The starting design is a 68-residue helical minibinder that rests its third and fourth helices against strands and neighboring loops of its target, the Co2+/Mg2+ efflux protein ApaG from Flavobacteriales. Every structure and effect on binding described here is computed by a predictive model, not measured.

Target: MVTRITSGIKISVETQYKGRFVSSDGPLWVFHYHVTITNQGDRAVKLLRRQWNIWDSGAAPTEVEGDGVIGLQPEMSPGESHSYQSGCHLRSGIGYMRGAYRMRDLVTGNFFEVAIPLFQLIAPQRMN

Starting design: MSFEEVLEKLKELLEKYPEFAEAVRKNVNIEGLREEEERDKAYKILIDFAIKYGDEFVEFFDDLKEAL

In silico complex, binder last:
């Protein structure tokens, strides 16, 4: 589990290797990641957009961006958390993800970014 | 970036971060970095140090991968 705090917003990420699967274009290494977002600040915030960078030792890097997370733009009062799970595929057993959320302070109306800490995507057979 | 330029950037990181230098010295044959086994060892070490020290190491990943 990796953790990073930006402007009072704590991001924690856990990963789970799901397996290696054969597709029409060769093997894919599948991972799930579980993100927990905790508002440790004193003002309500809203998650608006996500941006991910995915690095894969066996493929070109991928960037993903869009509104919300899993169809939601959660609002979090002070002390509240929001969790979700998603997945990614690598063409190798070695890579990482990192990114950012674009947030809005619901009291001031200001936008700010919250870093998603870099986390590894390494299949168990590749850990040695 | 050329492989030679990548090696110069690697030298700078090794000088700046003693823990990184020790991990590379113990685990990686730099002259063998074009071979898959040594390349993968280097990537795993770089991921560990990118978690610790951030963007400086992240920028090196793309340079290394492109040169190999």
């Amino acid at each position: 589990m990796v953790t990073r705090i930006t402007s009072g917003i704590k991001i924690s990420v856990e990963t789970q290797y799901k397996g290696r699967f054969v597709s029409s274009d060769g093997p894919l290494w599948v991972f799930h990641y579980h993100v927990t977002i905790t508002n440790q600040g004193d003002r309500a915030v809203k998650l608006l957009r996500r941006q991910w960078n995915i690095w894969d030792s066996g493929a070109a890097p991928t960037e993903v961006e869009g509104d919300g997370v899993i169809g939601l733009q959660p609002e979090m009062s002070p002390g509240e958390s929001h969790s979700y799970q998603s997945g990614c595929h690598l063409r190798s057993g070695i890579g990482y993800m990192r990114g950012a959320y674009r947030m809005r302070d619901l009291v001031t109306g200001n936008f700010f970014e919250v870093a998603i800490p870099l986390f590894q995507l390494i299949a168990p057979q590749r850990m040695n | 970036m050329s492989f030679e330029e990548v090696l110069e950037k690697l030298k700078e990181l090794l000088e700046k971060y003693p823990e990184f230098a020790e991990a590379v010295r113990k685990n990686v044959n730099i002259e063998g970095l074009r071979e898959e086994e040594e390349r993968d060892k280097a990537y795993k070490i770089l991921i560990d140090f990118a978690i610790k020290y951030g963007d400086e190491f992240v920028e090196f990943f793309d340079d290394l991968k492109e040169a190999l």

Along binder helix 3, D40 and K44 reach target R126, Y43 lies against target W55 and S57, I47 against target G95 and Q120, and I51 against target L118. On helix 4, D55 forms a salt bridge with target R98, F61 meets target W55 and Y96, and K65 hydrogen-bonds to the target's loop backbone. Each candidate alters, and is compared with, the best binder so far, called the parent sequence.

Y43→V + I47→V + D48→L is computed to be strongly unfavorable. The binder is no longer placed reliably. Shortening two packing side chains on helix 3 may leave gaps, but the three changes cannot be separated.

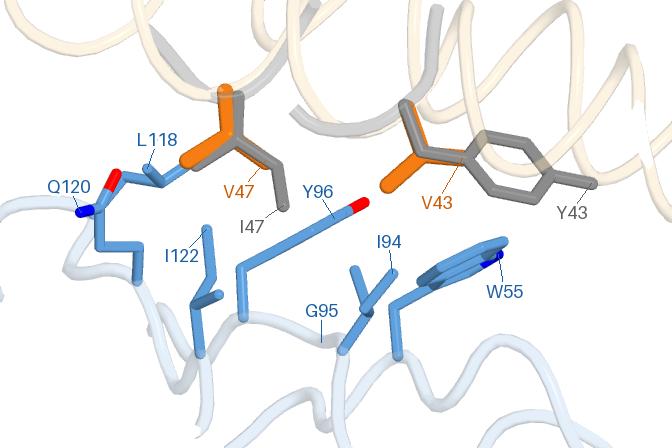
Y43→V and I47→V near target W55, G95 and Q120, with old side chains gray, new ones orange and target residues blue. These views use one predicted model apiece and draw its polar contacts as dashes; the discussion ignores those that don't recur across predictions.

I47→T + F61→L + K65→Q gives a better predicted binder and becomes the parent sequence. T47 gives up target G95 but hydrogen-bonds to target Q120, as binder D48 now does. L61 retains the packing against target W55 and Y96, while Q65 keeps the loop bonds and adds others to target W55 and the S57 backbone. Together these gains seem to outweigh the lost contacts with target R126.

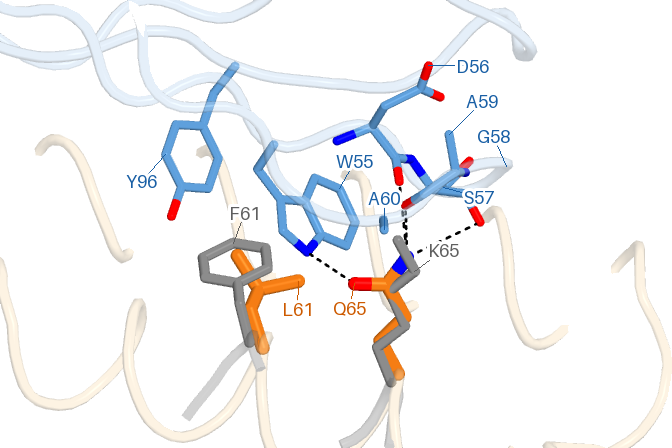
F61→L and K65→Q beside target W55, Y96 and the D56–A60 stretch.

For Y43→F, the predicted effect is negative. The ring still lies against target W55 and S57, so the missing hydroxyl appears useful, although the contacts do not show why.

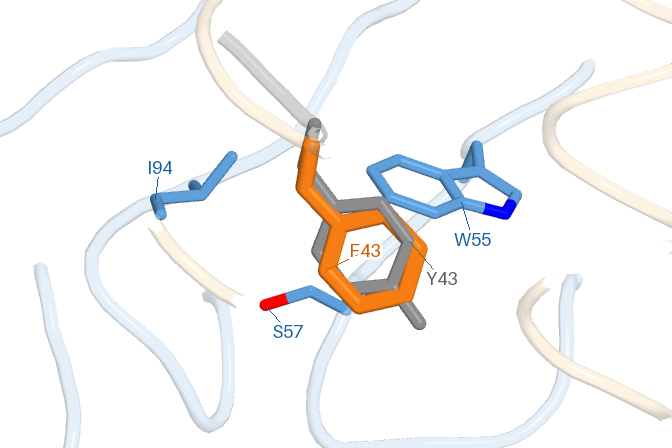
Y43→F beside target W55, S57 and I94.

Y43→Q + I51→L + V58→L is a much poorer predicted binder, with no dependable placement. It removes the ring beside target W55 and reshapes the side chains facing target L118 and R98, any of which could be responsible.

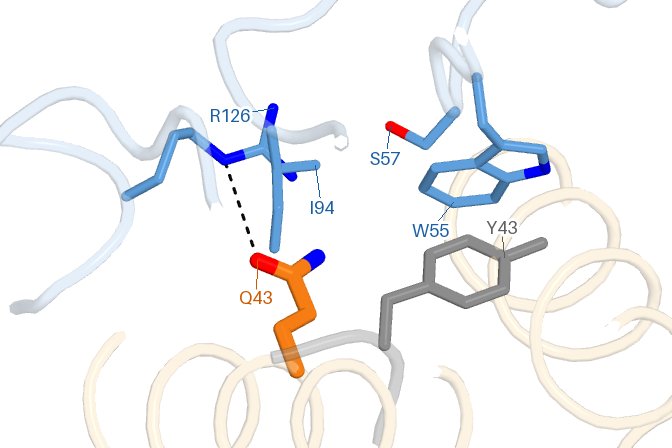
Y43→Q near target W55, S57 and I94.

S2→T + I51→E + E66→K is computed to be about neutral and is not kept. Binder positions 2 and 66 make no lasting target contact. E51 reaches target V2 and F119 and bonds to the Q120 backbone, but binder D48 loses its bond to that residue, perhaps offsetting the gain.

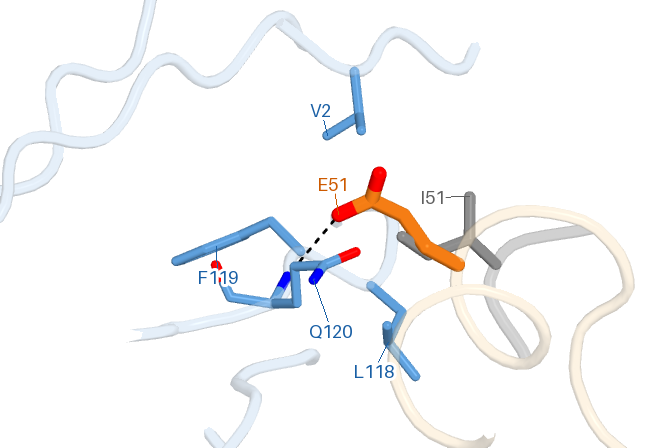
I51→E among target V2, L118, F119 and Q120.

The predicted effect of D40→L + A50→L + Q65→W is strongly negative, and the arrangement of the complex becomes uncertain. Bulky tryptophan probably cannot reproduce glutamine's bonds to the target loop, though the leucines near target I94 and L118 may also interfere.

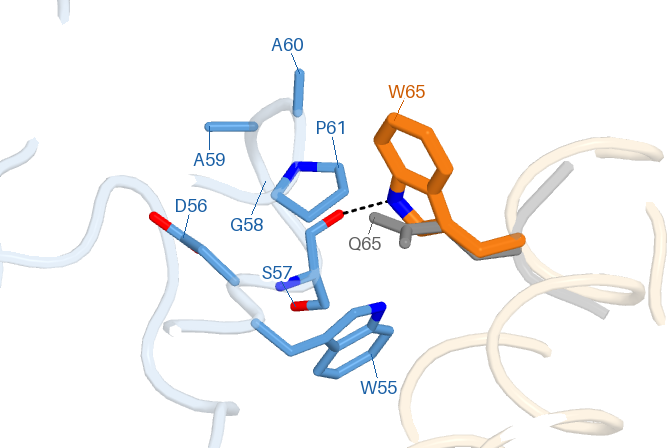
Q65→W beside target W55 and the D56–P61 stretch.

D40→E + A50→S + V58→I is computed to be highly unfavorable. These are modest changes near target I94, L118 and R98, yet no trustworthy complex emerges, leaving no new contacts to explain the result.

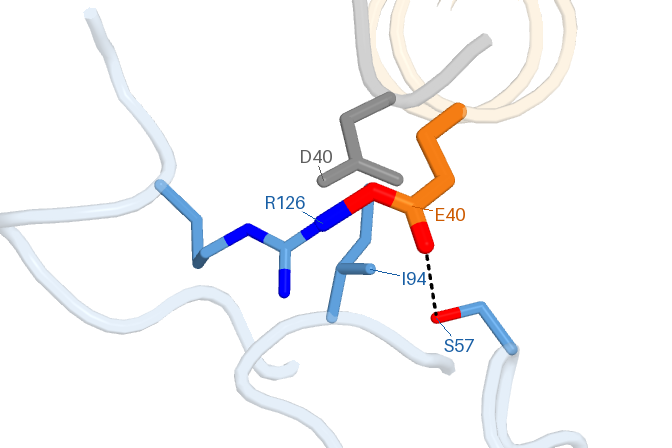
D40→E near target S57, I94 and R126.

With D48→Y + L61→F + Q65→N, the candidate is a far poorer predicted binder whose position is unresolved. It removes the carboxylate bonded to target Q120 and enlarges the side chain facing target Y96. Asparagine keeps an amide but may be too short to bridge target W55 and the loop.

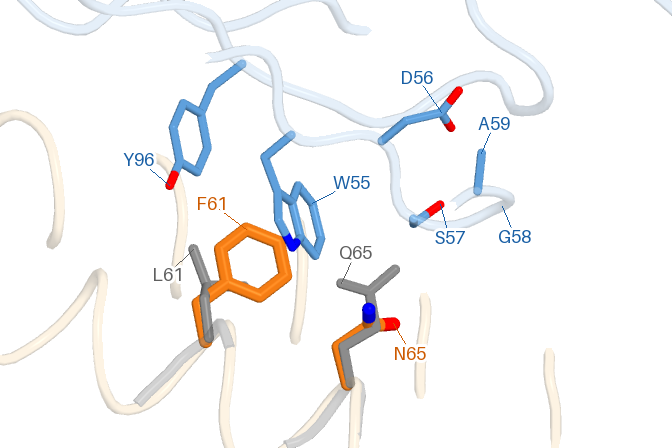
L61→F and Q65→N, overlaid on the parent's pose, near target W55, D56, A59 and Y96.

D40→Q + I51→L + L61→F has a large negative predicted effect, again without reliable docking. All three positions pack against the target in the parent sequence. Since the starting design accommodates F61, that ring cannot simply be assigned the blame.

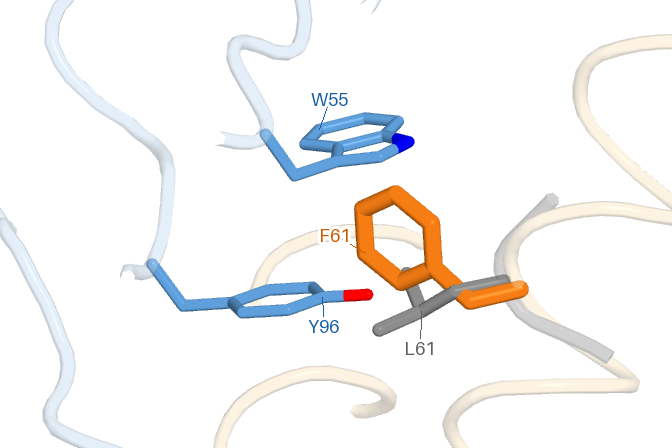
L61→F beside target W55 and Y96.

I51→Q is computed to be favorable and is carried forward. Glutamine preserves the contact with target L118, reaches target V2 and hydrogen-bonds to the backbone of target Q120. Binder T47 gains contact with target W55, while binder D48 loses its hydrogen bond. This site seems to suit a side chain that packs with its stem and bonds with a neutral tip.

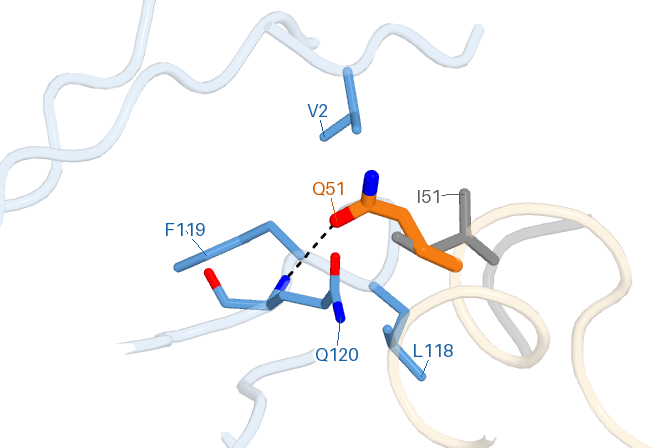
I51→Q among target V2, L118, F119 and Q120.

For D48→V + L61→I + Q65→L, the predicted effect is strongly negative, and the binder finds no clear seat. Leucine cannot form the side-chain hydrogen bonds that Q65 makes to target W55 and the loop, one plausible cost among three changes.

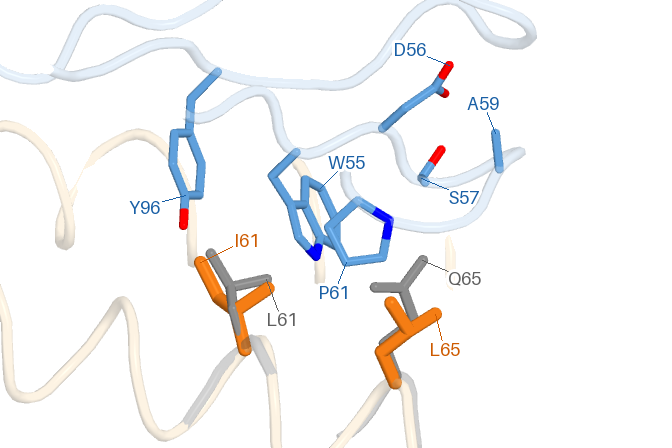
L61→I and Q65→L, overlaid on the parent's pose, near target W55, D56, A59 and Y96.

A50→I alone makes a much poorer predicted binder, with no credible placement. This helix 3 alanine sits against target L118, where there is probably too little room for a branched side chain.

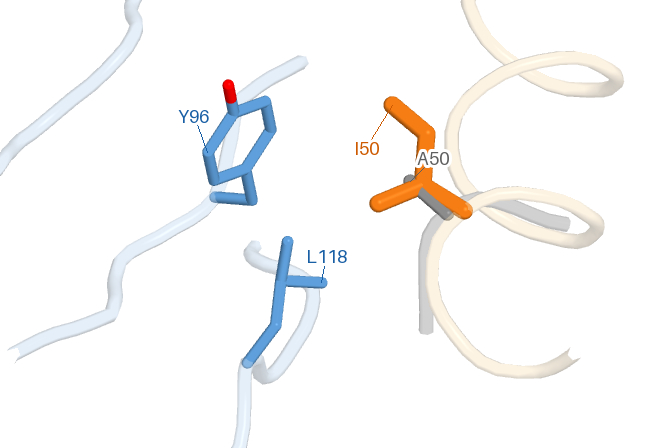
A50→I near target Y96 and L118.

The predicted effect of T47→I + V58→I + E66→K is positive, making this the parent sequence. Restored I47 trades threonine's hydrogen bond for broader packing over target W55, G95, Y96 and Q120. I58 keeps target R98 and exchanges Y96 for L118, while binder K66 has no stable target partner. Binder D48 and Q51 both bond to target Q120, and Q51 shifts its backbone partner to target L118. Fuller nonpolar packing is a likely explanation, though no change is isolated. V58→I also appears in an earlier, rejected candidate, so a group's outcome need not apply to each member.

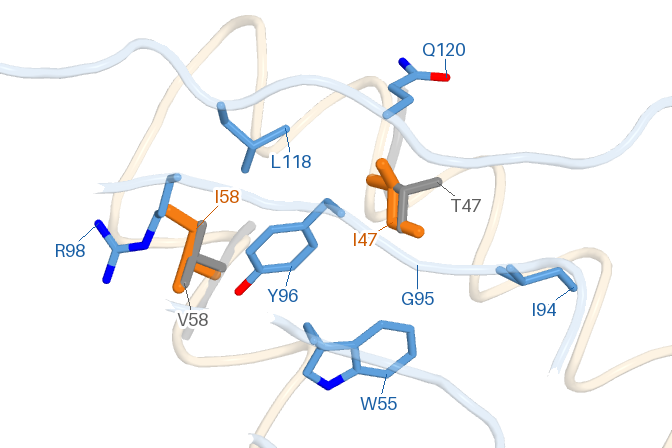
T47→I and V58→I against target W55, G95, Y96, R98, L118 and Q120.

I47→Q is computed to be strongly unfavorable. Glutamine touches the same target residues and even bonds to the backbone of target G95, while binder Q51 loses its bond to target Q120. The new bond probably fails to repay the cost of enclosing a long polar side chain.

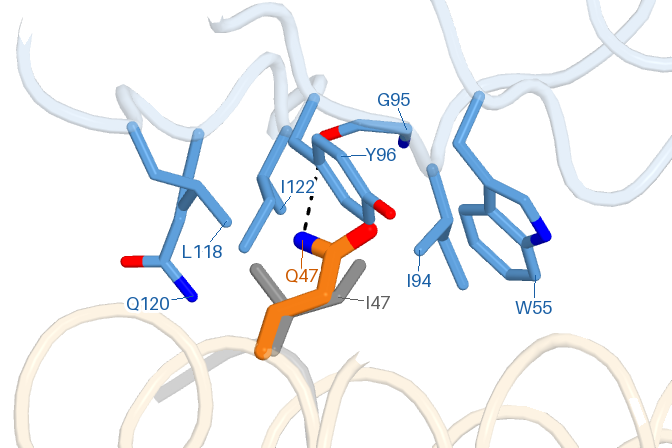
I47→Q among target W55, G95, Y96 and Q120.

I47→L + D48→N + L61→E yields a far poorer predicted binder that cannot be positioned with confidence. A charge against target W55 and Y96 is a likely burden, although both changes facing target Q120 may contribute.

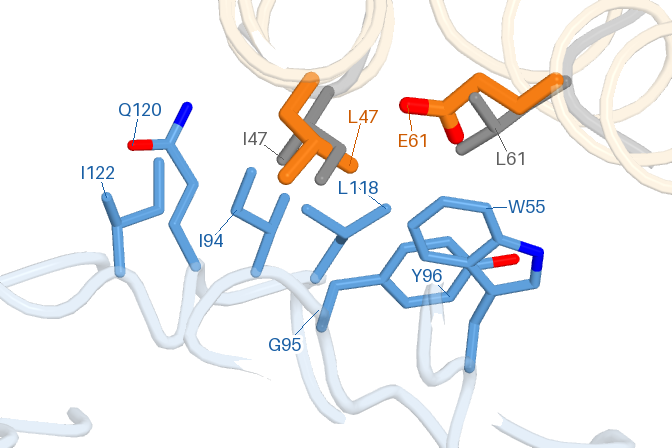
I47→L and L61→E near target W55, G95, Y96 and Q120.

Q51→E + D55→N + L61→M has a negative predicted effect. M61 keeps leucine's packing partners, but N55 forfeits the salt bridge with target R98, and E51 lacks the bond to the backbone of target L118. Either loss could matter.

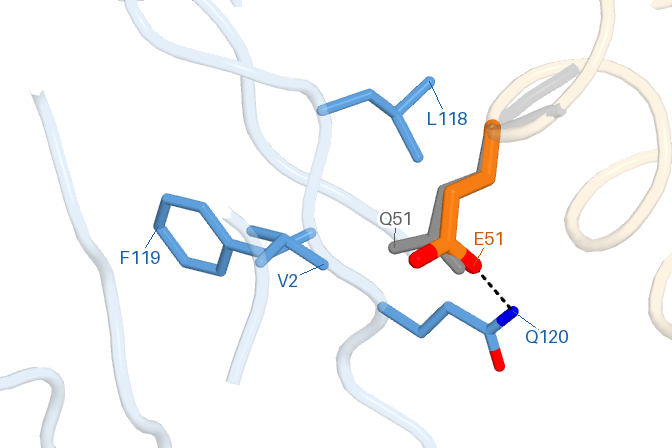
Q51→E beside target V2, L118 and Q120.

Q65→E is computed to be highly unfavorable. Glutamate still lies against target W55, but the hydrogen bonds to that residue and the D56 and A59 backbone give way to a backbone bond at target G58. Binder K44 also loses touch with target I122. Glutamate resembles glutamine in shape, so the likely problem is its charge or its inability to donate hydrogen bonds.

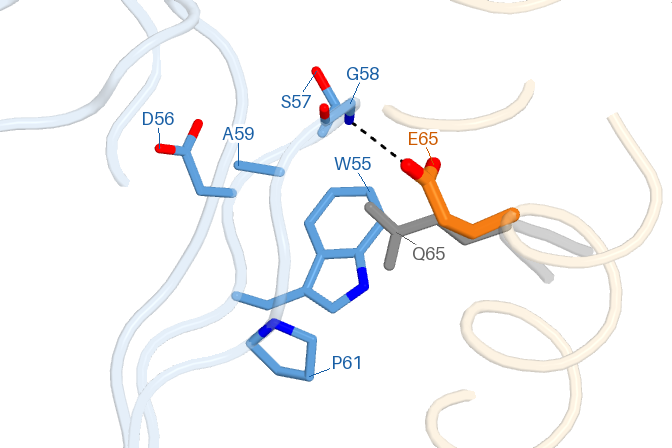
Q65→E beside target W55, D56, G58 and A59.

Q51→F is a poorer predicted binder. The ring contacts target V2 and L118 but cannot replace the amide's bonds to target L118 and Q120, suggesting that packing alone is worth less here.

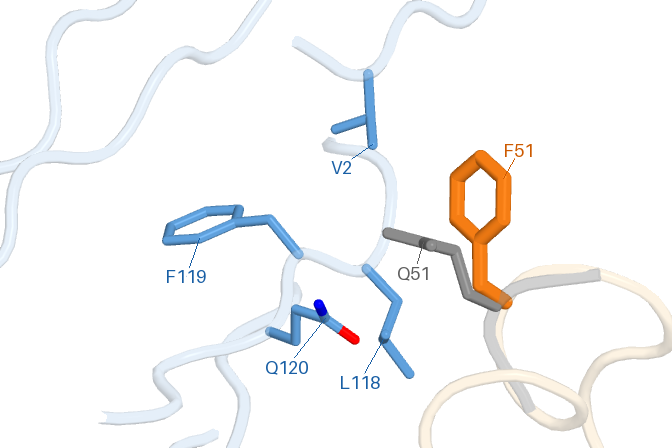
Q51→F among target V2, L118, F119 and Q120.

The best design overall carries I51→Q + V58→I + F61→L + K65→Q + E66→K relative to the start. It is a far better predicted binder, with a confidently modelled interface.

Final design: MSFEEVLEKLKELLEKYPEFAEAVRKNVNIEGLREEEERDKAYKILIDFAQKYGDEFIEFLDDLQKAL

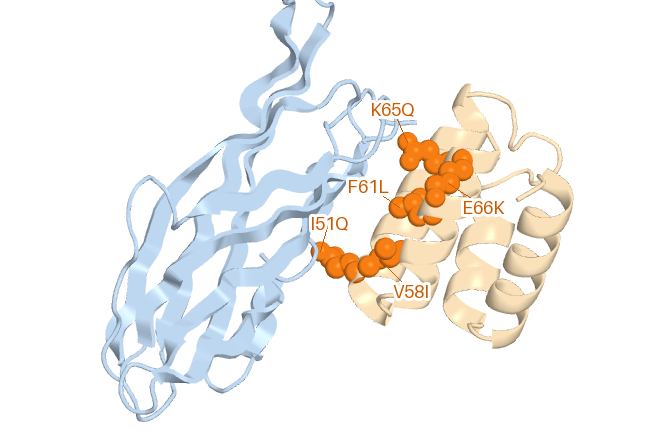
The whole final complex, with the target pale blue, the binder pale orange and side chains that differ from the start as orange spheres.

Against this target, the predictions favor a nonpolar center bordered by neutral hydrogen-bonding groups. Binder I47 and L61 cover target W55 and Y96, with I58 beside target L118 and R98, although the support for L61 and I58 comes only from combined changes. Single changes support tyrosine over phenylalanine at binder position 43, a small alanine at 50, and glutamines at 51 and 65, whose amides reach the target backbone. The favored design also keeps binder D48 and D55, paired with target Q120 and R98. The predictions argue against a long polar side chain at binder position 47, bulk at 50, a purely nonpolar residue at 51 and a negative charge at 65.